# A nanobody against the cell wall assembly regulator SMI1

A tryptophan set in a strongly acidic loop marks this site on SMI1, a cell wall assembly regulator from Pseudonocardiaceae. Binding effects described here are predicted from computed structures; neither has been measured.

Target: MTAQVSASWDRIEEWCRDNGIQHVLRPPAAPAGIAAAEAEVGHRFPADLVESLRCHDGTSTRPMNFLVPTRWTLLPLARVVEDWRRRTAQLAERQAAEVDDMGDEDDEDWSDVEEGEEDAFWGWHPAWLPIALDDTGCSLVVELREGDRLGAVGQLDPQSNPRFDGVNTYPSVAALLAYTADALHGSGTATATAENDGVHWR

Starting nanobody: EVQLVESGGGLVQPGGSLRLSCAASGGDDYNTRMGWFRQAPGKEREFVAAIYLVTGVAAYADSVKGRFTISADNSKNTAYLQMNSLKPEDTAVYYCAKKSLGEPVDWGQGTLVTVSS

Computed backbone of the complex, before any changes:
């Protein structure tokens, strides 16, 4: 466990305890549960994500809780995998429907960029792990493919590819947690409050 | 820029087999399909087979169903076409193609397959 991840969780725990809502933070995920999730997803998780799950398995989702500033619920691993499974199955179903028409295609169907390629289901990749969700259907995803983006946190909106730069993006889960801890303790312009038995922002 | 490197063509007797490979240098596999088209002399280019890289969902022209199998190794950004029970009418230049959502298609330079006695 890196010092940064556990230190960030300690600061998050302190804030939640001081505000009487430490129950929002779920207990650690078991190592076997993490390994099973990795096997189902087909990718090893970045070390800082594993370390984070070994501190806390996300947050409660009832009542509503926005731990990650300012609108993001950090999901339990079981919910992460459930969402991943649903999106991955939907991608395969869409592509199966598309190939039913390919047997009599000509090369013109391949040659040009088609107008209206904005279908919401085309924006998924099974190597994106959806660790957080807001109430409008946007997700924070961790990139699991080997390469320069491995472990980065991006924002995935329903009808676009994820962005790995700009607002609500982080180079790592460790950075996301450090940002969260700083914001809870007063960094930035939003103020964290304990409302409705959960973390909220003003 | 995406470049496609094709290999595996050649001369084979009827009933024989060949395996074509197409390796992409660059691009990603996001909502991406790869496949082959073929063009015999004096004929239009025709679809042969395609596969979506991430999901493995595949399609085949009727003329090759049951004889050809397309597969992908996503870790190598490579598609393979296993061609079995080859016939003289399969003789053509085989072109690899890669199509990603919202992008023009990338074409390989072609590899010749000749099926003859």
């Amino acid at each position: 466990m890196t010092a940064q991840v556990s230190a960030s969780w300690d600061r998050i725990e302190e804030w939640c305890r001081d505000n009487g809502i430490q129950h929002v933070l779920r207990p650690p995920a078991a190592p076997a549960g993490i390994a099973a999730a990795e096997a189902e997803v087909g990718h090893r998780f970045p070390a800082d994500l594993v370390e984070s799950l070994r501190c806390h398995d996300g947050t409660s989702t009832r009542p509503m809780n926005f731990l990650v500033p300012t609108r993001w619920t950090l999901l339990p691993l079981a919910r992460v995998v459930e969402d991943w499974r649903r999106r991955t199955a939907q991608l395969a179903e869409r592509q199966a429907a598309e190939v039913d028409d390919m047997g009599d295609e000509d090369d013109e169907d391949w040659s040009d960029v088609e107008e209206g390629e904005e279908d919401a289901f085309w924006g998924w990749h099974p190597a994106w792990l959806p660790i957080a969700l807001d109430d409008t259907g946007c997700s924070l995803v961790v990139e699991l493919r080997e390469g320069d983006r491995l472990g980065a946190v991006g924002q995935l909106d329903p009808q676009s590819n994820p962005r790995f730069d700009g607002v609500n993006t982080y180079p790592s889960v460790a950075a996301l947690l450090a940002y969260t801890a700083d914001a809870l303790h007063g960094s930035g312009t939003a103020t964290a409050t304990a409302e409705n038995d959960g973390v909220h922002w003003r | 820029e995406v470049q496609l490197v094709e290999s595996g063509g050649g001369l084979v007797q009827p009933g024989g087999s060949l395996r074509l490979s197409c390796a992409a240098s660059g691009g990603d596999d996001y909502n991406t399909r790869m496949g082959w088209f073929r063009q015999a002399p004096g004929k239009e280019r025709e679809f042969v087979a395609a596969i979506y890289l991430v999901t493995g969902v595949a399609a085949y022209a009727d003329s090759v169903k049951g004889r050809f199998t397309i597969s992908a190794d996503n870790s190598k950004n490579t598609a393979y076409l296993q061609m079995n029970s080859l016939k003289p009418e399969d003789t053509a230049v085989y072109y690899c193609a890669k199509k990603s959502l919202g992008e023009p298609v990338d074409w390989g330079q072609g590899t010749l397959v000749t099926v003859s006695s």

Numbering is sequential along each chain, not by antibody convention. That tryptophan, target Trp110, lies among binder Arg33, Phe37, Ala50, Ala97, Lys99 and Val105. CDR2 follows the target helix around Gln95, while CDR1 meets the target loop around Trp122. Each design modifies the best so far, called the template.

## 1. Positions 31 and 58

Phenylalanine in place of Asn31, with leucine in place of Ala58, is expected to hurt badly. In CDR1, Asn31 hydrogen-bonds to target Gln95 and the Trp122 backbone, which a phenyl ring cannot do; Ala58 only grazes target Val99. No reliable pose emerges, leaving the cause uncertain.

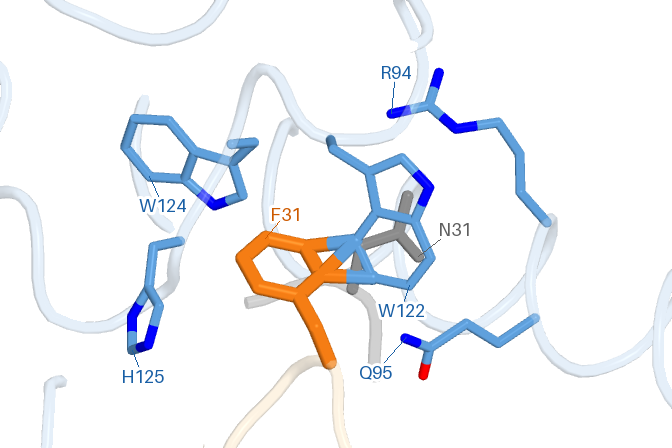
Phenylalanine (orange) in place of Asn31 (gray), with target Gln95 and Trp122 (blue). Throughout, dashed lines are the polar contacts of just the one model drawn; the discussion ignores those that don't recur across predictions.

## 2. Positions 30 and 101

Aspartate in place of both Tyr30 and Leu101 is predicted to be deleterious. Both original residues rest against target Trp122. Carboxylates may suit that aromatic surface poorly, although the new complex cannot be modelled confidently.

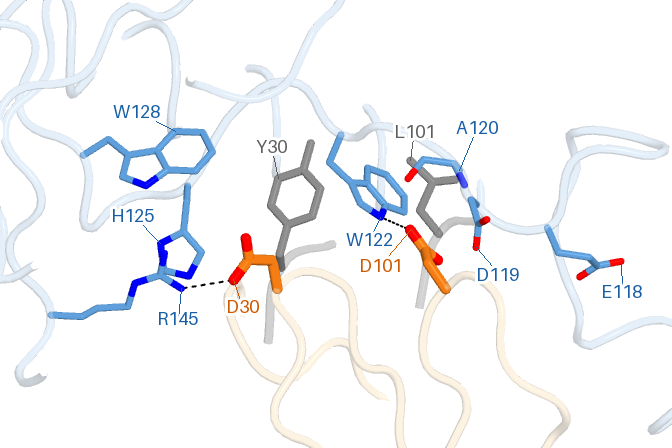
Aspartates in place of Tyr30 and Leu101, with target Glu118, Asp119 and Trp122.

## 3. Positions 29 and 33

Alanine in place of Asp29, with tyrosine in place of Arg33, is strongly disfavored by the calculation. Asp29 forms a salt bridge with target Arg145, and Arg33 lies against target Met102 and Trp110. Alanine cannot keep that bridge, but without a dependable pose neither substitution can be blamed.

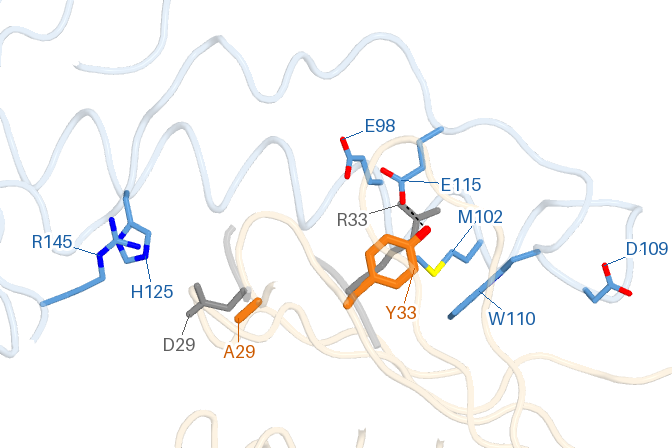
Alanine and tyrosine in place of Asp29 and Arg33, with target Trp110 and Arg145.

## 4. Positions 34 and 102

Phenylalanine in place of Met34 and asparagine in place of Gly102 are expected to hurt. The originals only brush target Trp110 and Val113, respectively, and the new pose is uncertain, so contacts offer no explanation.

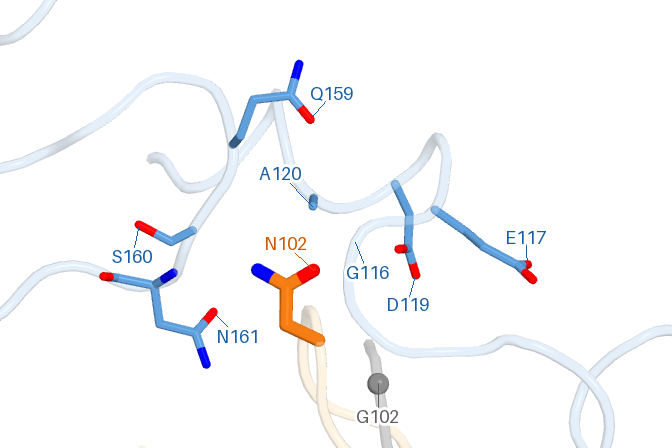
Asparagine in place of Gly102, with target Asp119 and Gln159.

## 5. Positions 30 and 31

Glycine in place of Tyr30, with tryptophan in place of Asn31, is predicted to be beneficial and becomes the template. Tyrosine's packing around target Trp122 disappears, as do asparagine's hydrogen bonds. Instead, the Gly30 backbone bonds to target Gln95, and the indole covers target Leu91, Arg94 and Gln95. Target Arg145 trades binder Asp29 for Asp28. Glycine plausibly lets CDR1 rearrange around the larger ring.

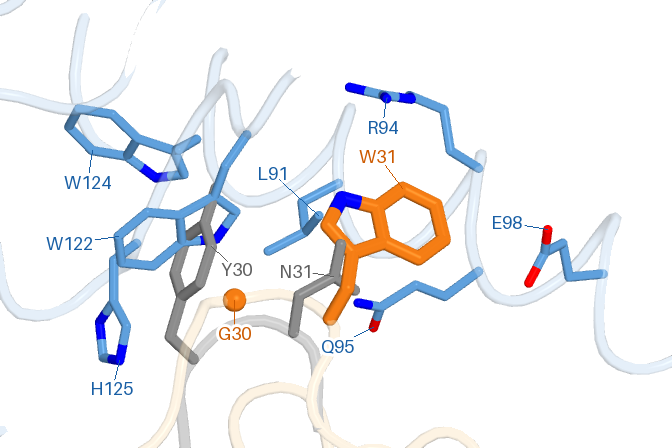
Glycine and tryptophan in place of Tyr30 and Asn31, with target Leu91, Arg94 and Gln95.

## 6. Positions 28 and 55

Glutamate in place of Asp28, with leucine in place of Thr55, is disfavored by the calculation. Glutamate keeps the backbone hydrogen bond to target Arg145 but loses the salt bridge. Leucine still meets target Leu91 and Ala92 but lacks the hydroxyl that bonds to Gln95. Either polar loss could matter.

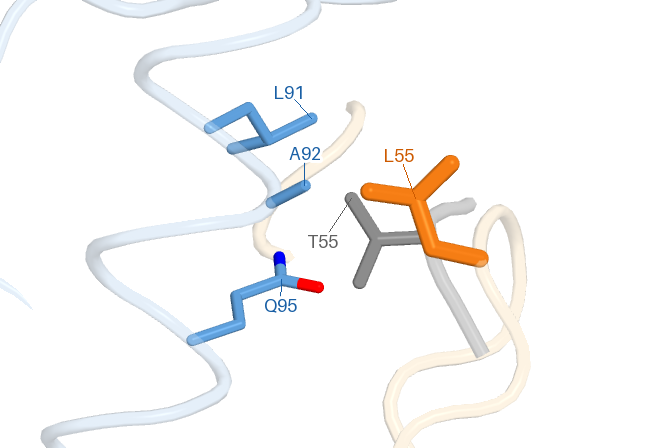
Leucine in place of Thr55, with target Leu91, Ala92 and Gln95.

## 7. Positions 28 and 57

Threonine in place of Asp28 and isoleucine in place of Val57 are expected to help, and both carry forward. Threonine exchanges the salt bridge to target Arg145 for a hydrogen bond. Isoleucine retains target Gln95 and Val99 while shifting from Ala92 to Ala96, perhaps fitting the helix more snugly.

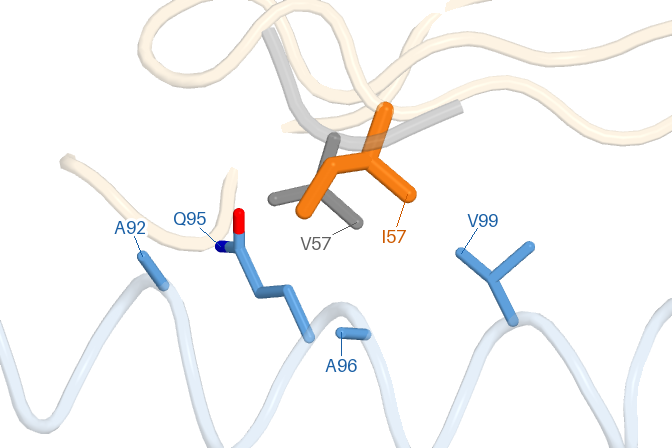
Isoleucine in place of Val57, with target Gln95, Ala96 and Val99.

## 8. Positions 50 and 102

With methionine in place of Ala50 and lysine in place of Gly102, the design is favored by the calculation and becomes the template. Where glycine has no stable partner, lysine forms a salt bridge with target Asp119 and hydrogen bonds with Glu118 and Gln159. Methionine keeps target Trp110 but loses Met102. A positive charge on CDR3 probably suits this acidic patch, though both substitutions may contribute.

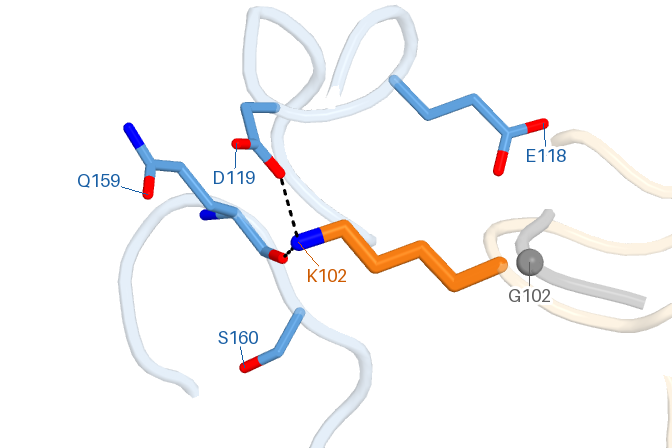
Lysine in place of Gly102, with target Glu118, Asp119 and Gln159.

## 9. Positions 52 and 58

Leucine in place of Tyr52, with glycine in place of Ala58, is predicted to be strongly deleterious. Leucine keeps target Gln95 and adds Val99, but binder Ile57 loses its template contacts with target Ala92 and Gln95. Removing the ring or adding flexibility may unsettle CDR2.

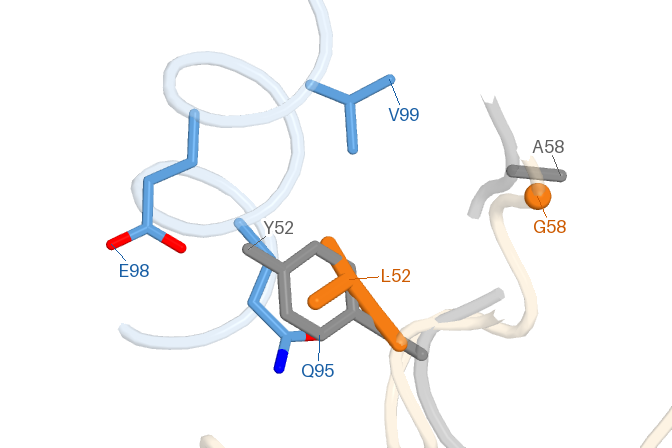
Leucine and glycine in place of Tyr52 and Ala58, with target Gln95 and Val99.

## 10. Positions 31 and 34

Tyrosine in place of Trp31 and tryptophan in place of Met34 are expected to hurt considerably. Tyrosine retains target Leu91 and Phe121 but loses Arg94, Gln95 and a hydrogen bond to the Trp122 backbone. Position 34 hardly reaches the target either way, so its added bulk might instead disturb the nanobody's core.

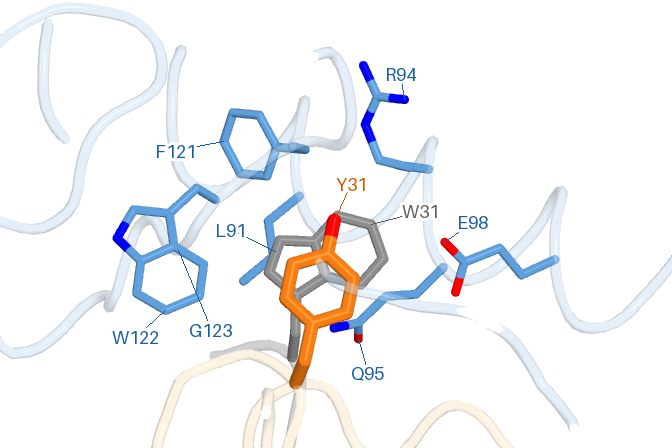
Tyrosine in place of Trp31, with target Leu91, Phe121 and Trp122.

## 11. Positions 28 and 99

Asparagine in place of Thr28, with proline in place of Lys99, is heavily disfavored by the calculation. Asparagine lets go of target Arg145; proline stays against target Trp110 but forfeits the salt bridge to Glu118. The nanobody shifts, possibly also because proline constrains the CDR3 backbone.

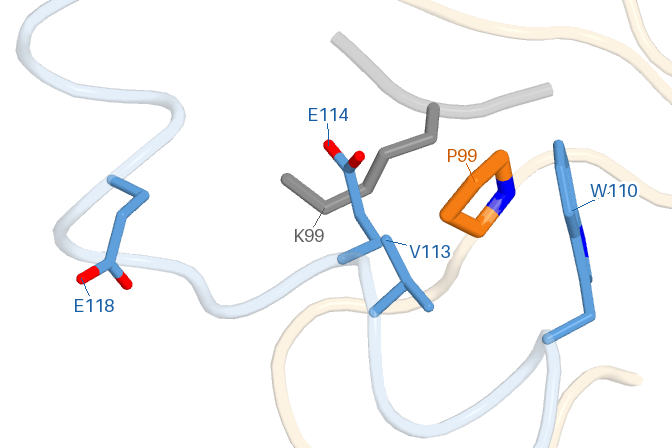
Proline in place of Lys99, with target Trp110 and Glu118.

## 12. Positions 52 and 55

Tryptophan in place of Tyr52 and proline in place of Thr55 are predicted to be highly deleterious. Both originals engage target Gln95. Extra bulk, a missing hydroxyl or a stiffer turn could disrupt CDR2, but there is no trustworthy pose to check.

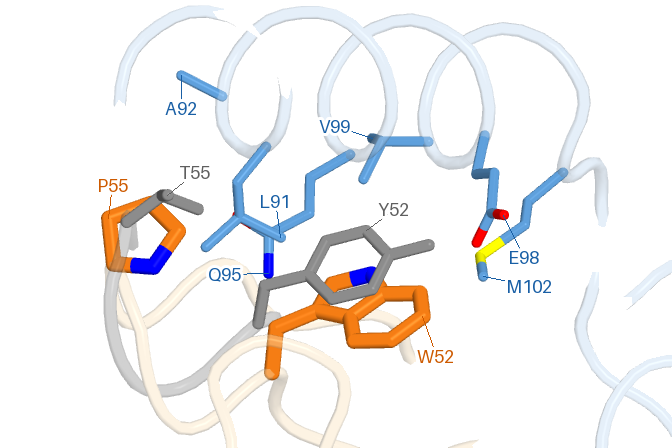
Tryptophan and proline in place of Tyr52 and Thr55, with target Leu91 and Gln95.

## 13. Positions 57 and 101

Aspartate in place of Ile57, with valine in place of Leu101, is expected to hurt greatly. Aspartate bonds to the target Ala96 backbone but, of isoleucine's packing partners, keeps only Val99. Valine moves from target Glu118 and Phe121 to Trp122. Placing charge against the largely nonpolar helix face is one likely cost.

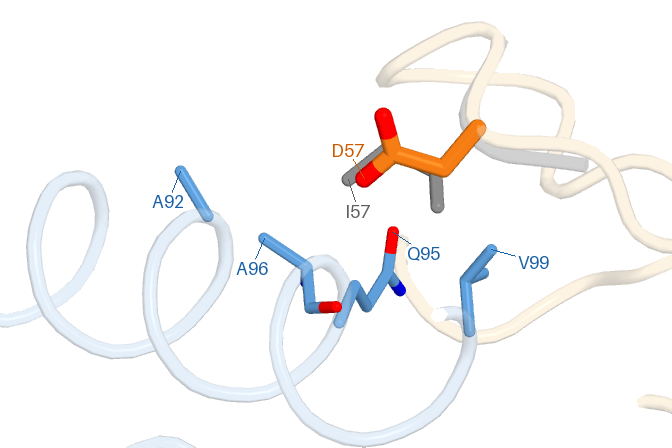
Aspartate in place of Ile57, with target Ala96 and Val99.

## 14. Positions 30 and 33

With aspartate in place of Gly30 and methionine in place of Arg33, the design is strongly disfavored by the calculation. Methionine preserves contact with target Trp110. Aspartate meets target Trp122 but loses glycine's backbone bonds to Gln95 and Trp124. The binder moves and releases target Arg145 and Asn161, suggesting that CDR1 no longer sits as closely.

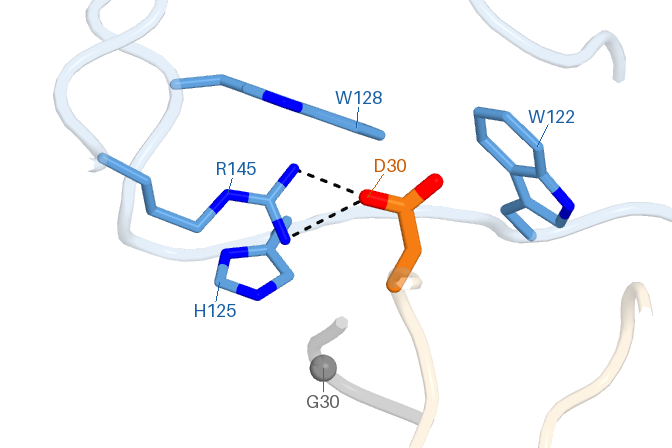
Aspartate in place of Gly30, the old binder superposed on the new pose, with target Trp122 and Arg145.

## 15. Positions 31 and 102

Tyrosine in place of Trp31, with glycine in place of Lys102, is predicted to be severely deleterious. Tyrosine keeps the helix contacts this time, yet again lacks the bond to the target Trp122 backbone. Glycine abandons target Glu118, Asp119 and Gln159. Both losses plausibly count.

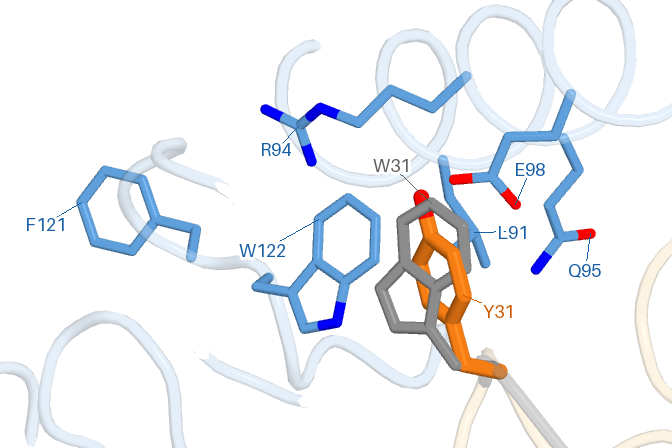
Tyrosine in place of Trp31, with target Arg94, Gln95 and Trp122.

## 16. Positions 30 and 57

Threonine in place of Gly30 and leucine in place of Ile57 are expected to hurt. Threonine still bonds to target Gln95 and Trp124, but its CDR1 neighbors lose target Arg145 and Asn161. Leucine misses target Val99, hinting that branching matters here.

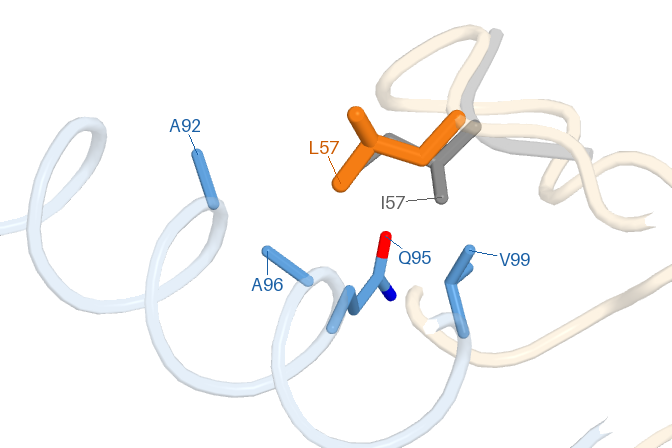
Leucine in place of Ile57, with target Ala96 and Val99.

## The best design

Design 8 is best overall and is predicted to be far better than the start. It carries Thr28, Gly30, Trp31, Met50, Ile57 and Lys102.

Final nanobody: EVQLVESGGGLVQPGGSLRLSCAASGGTDGWTRMGWFRQAPGKEREFVAMIYLVTGIAAYADSVKGRFTISADNSKNTAYLQMNSLKPEDTAVYYCAKKSLKEPVDWGQGTLVTVSS

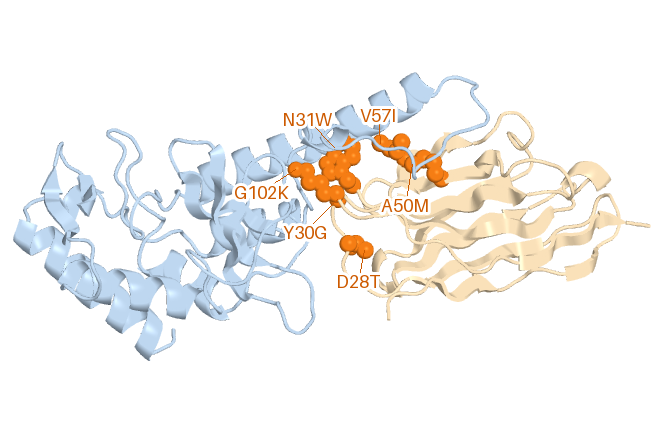
The final complex, target pale blue and binder pale orange, with substituted side chains as orange spheres.

## What this target wants

Because the substitutions come in pairs, preferences at single positions are inferences. In CDR1, the predictions favor glycine at 30 beside tryptophan at 31, together bridging the target's Gln95 helix and Trp122 loop. Polar Thr28 and Asp29 add hydrogen bonds to target Arg145 and Asn161.

Along that helix, they favor binder Tyr52, a small hydroxyl-bearing residue at 55 and hydrophobic isoleucine at 57. Target Trp110 stays surrounded by binder Arg33, Phe37, Met50, Ala97, Lys99 and Val105. Binder lysines 99 and 102 complement target Glu118 and Asp119.

The calculations disfavor designs that put aspartate at binder positions 30, 57 or 101, introduce proline at 55 or 99, enlarge Met34, replace Tyr52 or shrink Trp31 to tyrosine.